Interviewer: What chemical problem does this site on the DUF6993 domain-containing protein pose?

Designer: A binder has to cover strands that mix greasy and polar side chains, while satisfying loops that carry both charges and exposed backbone. The structures and binding effects discussed here all come from computation, with no experiment behind them.

Interviewer: The target sequence is: MKPDGDAEDNLPLFTAVMRAVWKTDDKVKGRAYIDALAEAGFDVQTMQVTRDETSVGNPADSIQFSVLWKDECLVGQVGPSTKKPTAVVLPALPDERCLVGETREIDWTPGG

The starting minibinder is: MNEKEEKIVDEYIEKIIKIAKKVGIKLKIVAMFYLGQLNNIKEQGEKISESEFEALKKIIKSLEEAN

Predicted structure:
């Protein structure tokens, strides 16, 4: 992790971490990407992740996860139909957010 | 999300798809990420705030201008 660099400088590490998780049994669990990114030195407080399942309990078509980096975002996408996961740098949204959706934070069940 | 909000989300999805057909590979990948976000919102049935709709408008304008 290159704390003095910009988002593009850190995209190679972000991508490598994402692809490492993709090779595991947890490849469609958003939390696994959050944990691995934190282990690599990215700040969990700047992260967002979408839910693993739809509102009716079916697997989500895709899971996105992100790290806010100043005015930019590192964003990855995986899903059950993904062949090769991709990551990009996107502009940050107006509220220092990376993903559209007011409830798109770290998605976990407290106490569970 | 109600039927009116869902129609608006569908309209943004259609606009982004149309733009993606006209742009190079880098912008196509960016468009695919935004389409994934909109699809997730529909799958969750979540309400989109007015500030998020304004962000989507800026995203679409940026994609059109970067082409």
């Amino acid at each position: 992790m290159k704390p003095d660099g910009d988002a593009e400088d850190n995209l190679p590490l972000f991508t490598a971490v994402m692809r490492a998780v993709w090779k595991t049994d947890d490849k469609v669990k958003g939390r696994a990407y959050i944990d691995a990114l934190a282990e690599a030195g990215f700040d969990v407080q700047t992260m967002q992740v979408t839910r693993d399942e739809t509102s009716v309990g079916n697997p989500a078509d895709s899971i996105q996860f992100s790290v806010l980096w100043k005015d930019e975002c590192l964003v990855g996408q995986v899903g059950p139909s993904t062949k090769k996961p991709t990551a990009v740098v996107l502009p940050a949204l107006p509220d220092e957010r990376c993903l559209v959706g007011e409830t798109r934070e770290i998605d976990w069940t407290p106490g569970g | 999300m109600n039927e009116k909000e869902e129609k608006i989300v569908d309209e943004y999805i259609e606009k982004i798809i149309k733009i993606a057909k006209k742009v190079g590979i880098k912008l196509k990948i960016v468009a695919m990420f935004y389409l994934g976000q909109l699809n997730n919102i529909k799958e969750q049935g979540e309400k989109i705030s007015e500030s998020e709709f304004e962000a989507l408008k800026k995203i679409i304008k940026s994609l059109e201008e970067a082409n």

How do they meet?

Designer: Mostly through the binder's second helix. Its F33 lies on the target's strands, while its E43 and Q44 reach the loops around target T54. The third helix rests near target P94 and V100.

Interviewer: What do the swaps I41->Q and L56->A do?

Designer: Predicted binding is about the same. Both old side chains pack against target V100. Q41 instead bonds to the backbone of target E102, and A56 hardly reaches V100. The pose shifts, bringing binder Y12 onto target P91 and L93, which may compensate. Neither swap is kept.

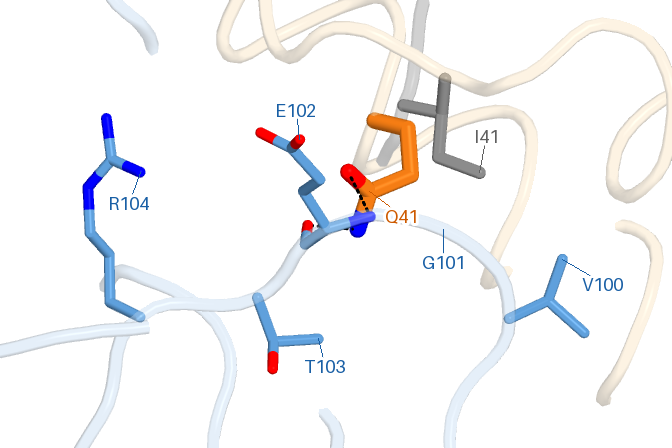
I41->Q near target V100, G101 and E102, with the old side chain gray, the new one orange and target residues blue. Only one of the repeated predictions is pictured each time, with dashes for its possible hydrogen bonds; the discussion ignores those that don't recur across predictions.

Interviewer: And K15->R with F33->H?

Designer: Predicted binding is stronger, making this design the running best. Position 15 has no steady target contact either way. H33 covers the same strand residues as phenylalanine, trading a backbone hydrogen bond to target Q64 for bonds to target T86. A polar ring plausibly suits this mixed surface, though neither swap is isolated.

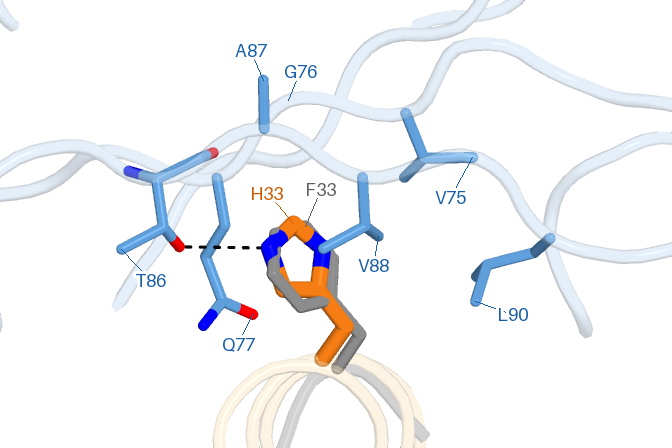
F33->H among target V75, Q77, T86 and V88.

Interviewer: What about Q37->S with Q44->Y?

Designer: They weaken predicted binding. S37 bonds to target Q64 but gives up glutamine's hold on target L99 and the V100 backbone. Y44 leaves target R51 and E53 for A60 and D61. Either loss could matter.

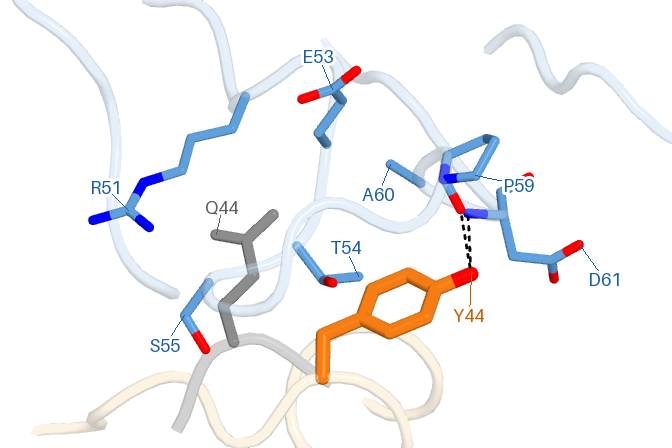
Q44->Y near target R51, E53, T54 and D61.

Interviewer: How does N40->I with Q44->D fare?

Designer: Predicted binding is much weaker. In the running best, N40 bonds to target S62 and Q64, and Q44 to the backbone of target E53. This design cannot be placed confidently, so there are no new contacts to explain the drop.

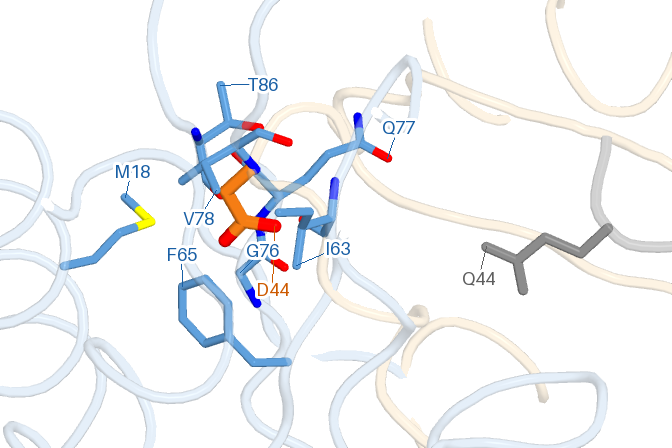
Q44->D laid onto the earlier design's pose, with target I63, F65, Q77 and T86 drawn.

Interviewer: Suppose H33->F comes with I41->V?

Designer: Predicted binding hardly moves, so the running best stands. F33 loses the bonds to target T86 and regains the one to Q64, while V41 still touches target V100. Either ring seems workable at 33.

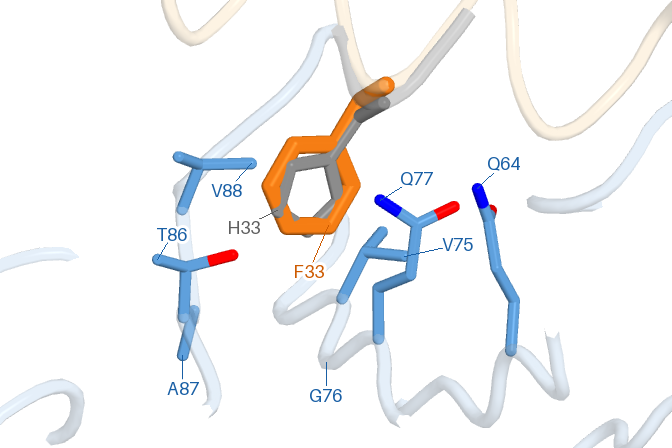
H33->F beside target Q64, Q77, T86 and V88.

Interviewer: And I41->V with E43->Q?

Designer: This pair gives stronger predicted binding and is carried forward. V41 keeps target V100 but drops G101. E43 puts a negative charge close to target D61, whereas neutral Q43 hydrogen-bonds to that side chain and also holds the backbone at target S55. Relieved repulsion is a likely explanation, although the swaps come together.

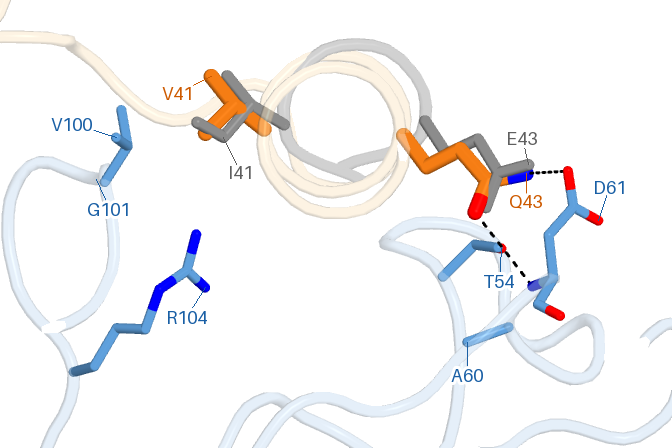
E43->Q and I41->V with target T54, D61 and V100.

Interviewer: What comes of V23->L with L35->K?

Designer: Predicted binding is essentially unchanged, and neither is kept. Neither position makes steady contact with the target, before or after.

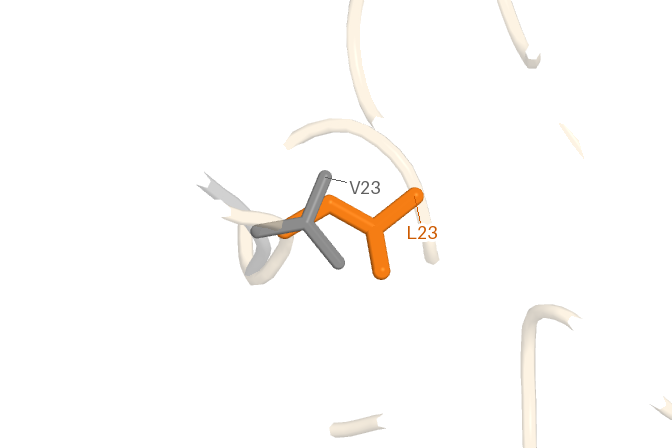
V23->L, with no target residue close enough to draw.

Interviewer: And V23->L alone?

Designer: Again there is no real change in predicted binding. This loop position stays off the interface, and the running best keeps valine.

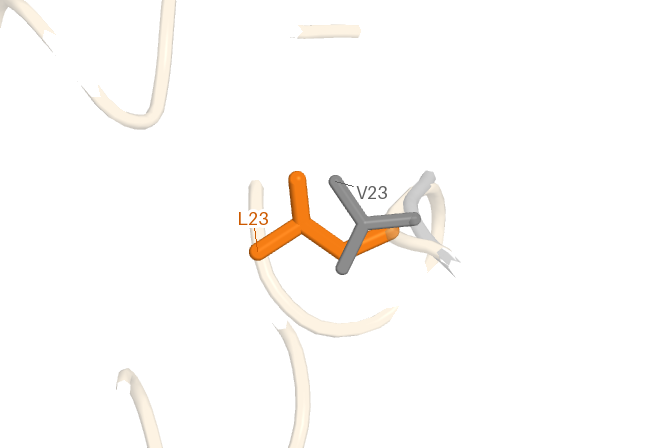
V23->L, with no target residue near enough to show.

Interviewer: What about V23->L with M32->D?

Designer: Predicted binding strengthens, and both join the running best. Since L23 alone is neutral, the credit appears to belong to D32. Methionine bonds to target Q77 through its backbone, while aspartate uses its side chain. Its negative charge may also suit nearby target K83.

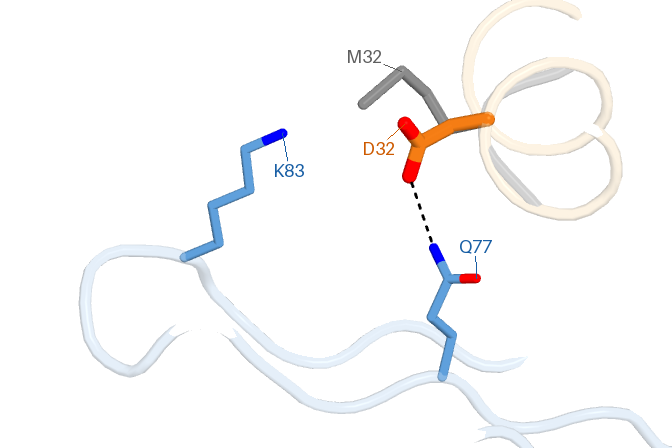
M32->D beside target Q77 and K83.

Interviewer: How about Q44->K with E46->K?

Designer: The design has weaker predicted binding. K44 bonds to target T50 and the R51 backbone but loses E53 and T54. Loop position 46 only grazes the target with either residue. Added positive charge near target R51 may be unwelcome.

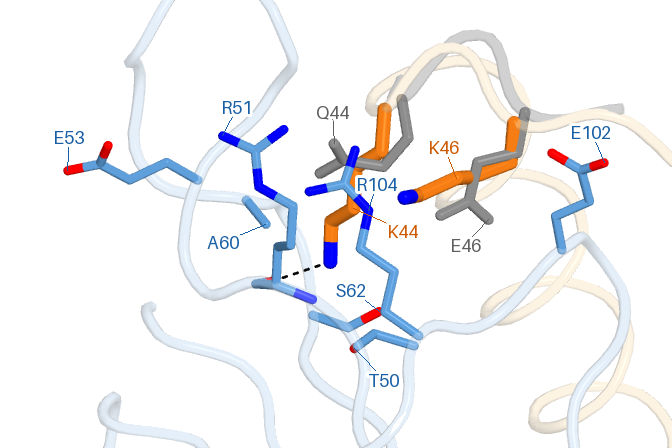
Q44->K and E46->K near target T50, R51, E53 and E102.

Interviewer: And Q37->M with Q44->W?

Designer: Predicted binding comes out weaker. M37 still packs against target L99 but loses the bond to the V100 backbone. W44 keeps glutamine's contacts and adds target S55, yet binder N39 and Q43 lose bonds to target D61. The large ring may disturb its neighbors.

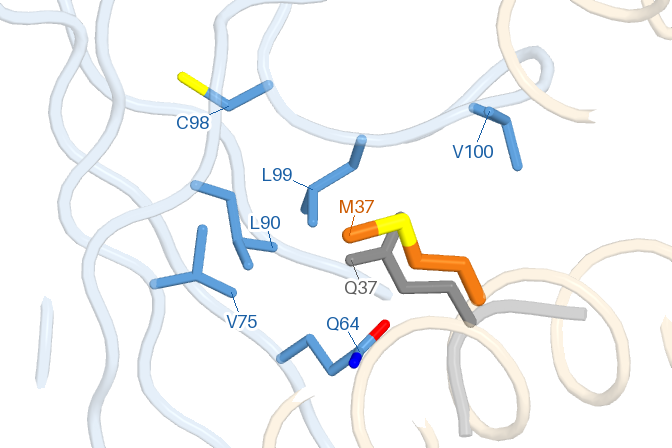
Q37->M near target Q64, L99 and V100.

Interviewer: What does Q44->K do alone?

Designer: It is enough to weaken predicted binding. Lysine reaches target R51 but gives up the E53 backbone bond and the packing on T54. Glutamine's moderate size and neutral amide seem a better match for this loop.

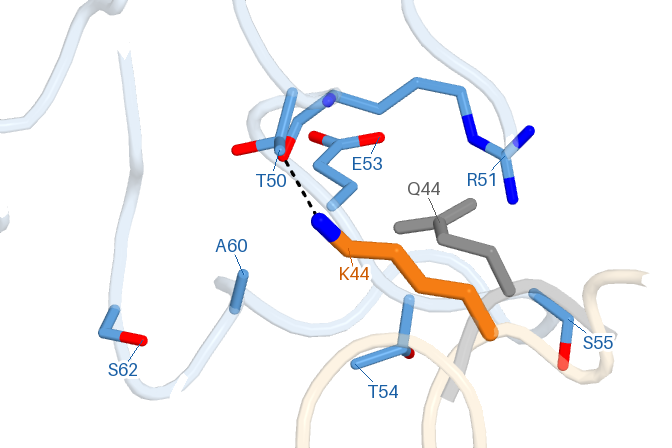
Q44->K beside target R51, E53 and T54.

Interviewer: What happens with H33->V and I48->F?

Designer: Predicted binding is far weaker. Of histidine's broad packing, V33 retains only target V88, and the T86 bonds disappear. Loop position 48 touches target V100 either way. Uncovering the strands is the likelier cause, though F48 may contribute.

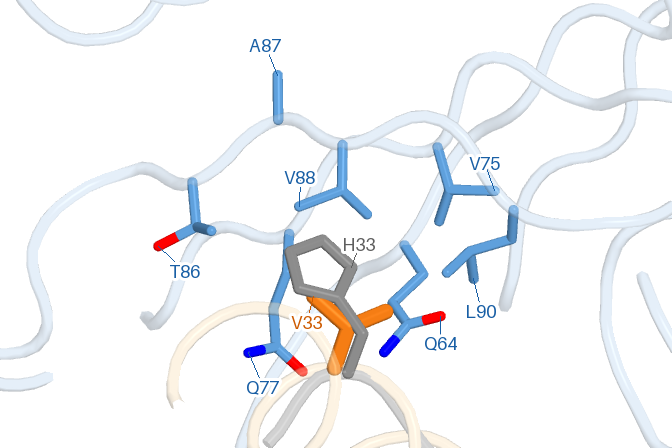
H33->V among target V75, Q77, T86 and V88.

Interviewer: And H33->L with S51->M?

Designer: Here predicted binding is weaker. L33 reaches target V75 and Q77 but loses G76, T86 and V88, while position 51 stays on target P94. A flat ring apparently covers these strands better than a branched side chain.

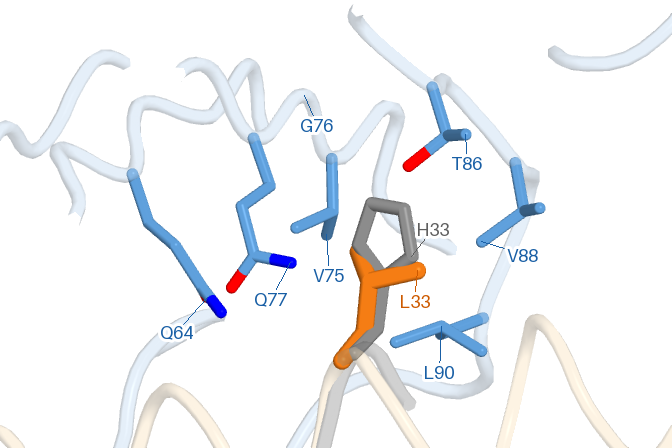
H33->L among target V75, Q77, T86 and V88.

Interviewer: What about E46->F with I59->V?

Designer: Predicted binding weakens. F46 packs against target R51 and E102, where glutamate only skims the surface. V59 loses a faint touch on target L93, and binder A55 leaves target P94. The contacts don't settle which swap is responsible.

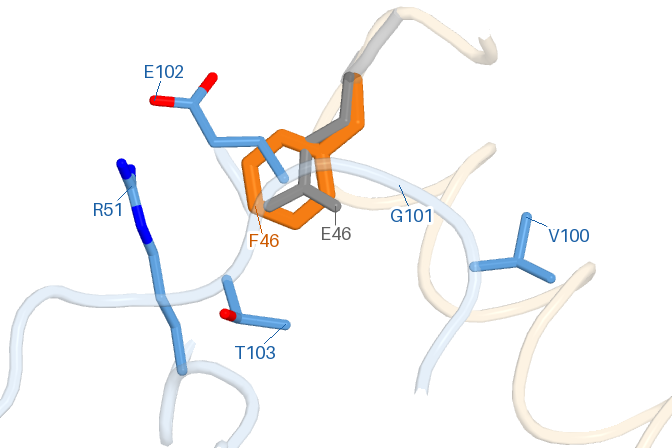
E46->F near target R51, E102 and T103.

Interviewer: How do Q37->I and L56->I fare?

Designer: They give weaker predicted binding. I37 packs against target L99 and V100, but its side chain cannot hydrogen-bond, and I56 pulls back from V100. Serine, methionine and isoleucine at 37 all lose the bond to V100's backbone, suggesting that it matters, though each comes with another swap.

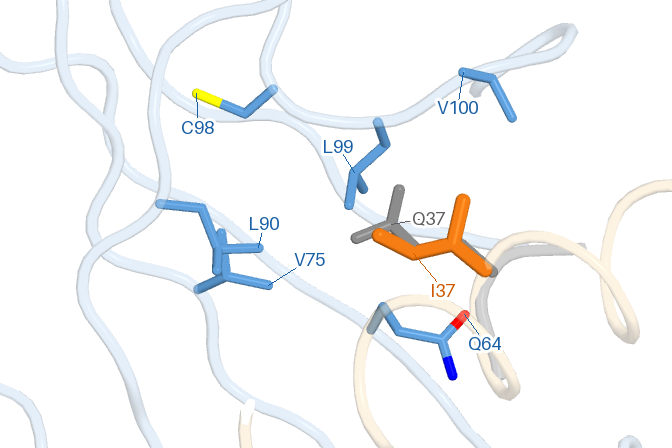
Q37->I near target Q64, L99 and V100.

Interviewer: And N40->L?

Designer: Predicted binding is stronger, and this becomes the running best. By now asparagine only packs against target T50, whereas leucine spans T50 and S62. Binder H33 and Q37 also gain bonds to target Q64, although N39 loses its bond to target D61. Leucine probably fills the space better. The earlier design with isoleucine here also carries D44, so it cannot show that greasy residues are unsuitable.

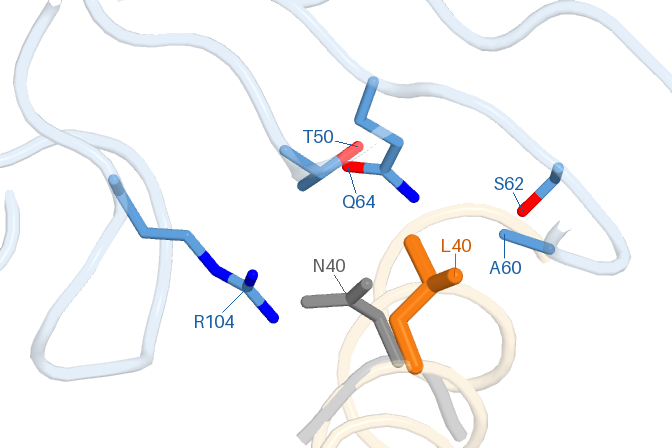
N40->L near target T50, S62 and Q64.

Interviewer: What do Y34->F and K47->L do?

Designer: Predicted binding is weaker with this pair. F34 packs against target L90 as tyrosine does. L47 loses lysine's backbone pairing with target E102 and most of its packing there, which may be the cost. Binder I29 and V30 also lose contacts on the strands.

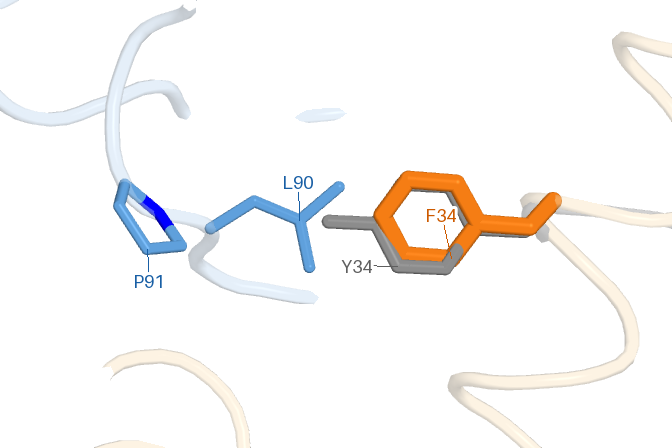
Y34->F beside target L90 and P91.

Interviewer: And G36->S with Q43->I?

Designer: Predicted binding becomes much weaker. S36 gains a bond to target Q77, which glycine only brushes, but binder H33 loses some of its hold on target T86. I43 keeps only the packing on target T54, shedding the bonds to S55 and D61. Losing that network probably hurts, and serine may also crowd the helix against the strands.

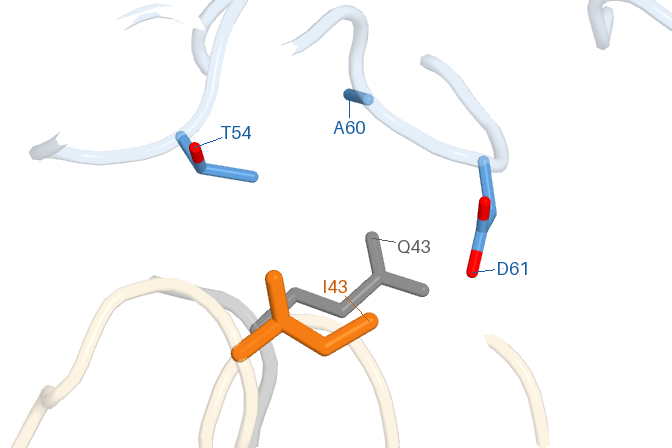
Q43->I beside target T54, A60 and D61.

Interviewer: Which design is best overall?

Designer: The one carrying K15->R, V23->L, M32->D, F33->H, N40->L, I41->V and E43->Q, whose predicted binding is far stronger than the start's. Its modelled interface is confident and includes a salt bridge from binder D32 to target K83.

Its sequence is: MNEKEEKIVDEYIERIIKIAKKLGIKLKIVADHYLGQLNLVKQQGEKISESEFEALKKIIKSLEEAN

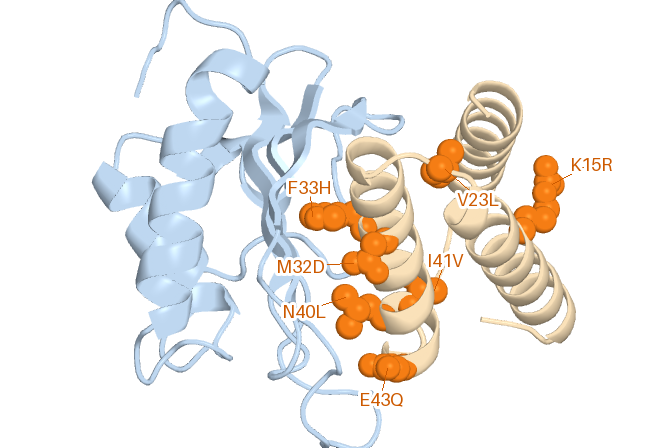
The final complex, with the target pale blue, the binder pale orange and side chains that differ from the start as orange spheres.

Interviewer: So what does this target want from a binder?

Designer: The predictions favor a helix with a flat ring at 33, histidine or phenylalanine, covering target V75, Q77, T86 and V88. Beside it they favor aspartate at 32, facing target Q77 and K83. Leucine suits 40, against target T50 and S62, while modest greasy residues at 41, 48 and 56 gather around target V100.

The loops appear to want neutral hydrogen-bonding partners: glutamine at 37 for the target's V100 backbone, at 43 for its S55 and D61, and at 44 for its R51 and E53. Binder K47's backbone pairing with target E102 also looks worth preserving.

The predictions argue most directly against lysine at 44. With less certainty, because the swaps come in pairs, they discourage branched side chains at 33, bulky rings at 44, negative charge beside target D61, and greasy replacements for the glutamines that bond to the target's backbone.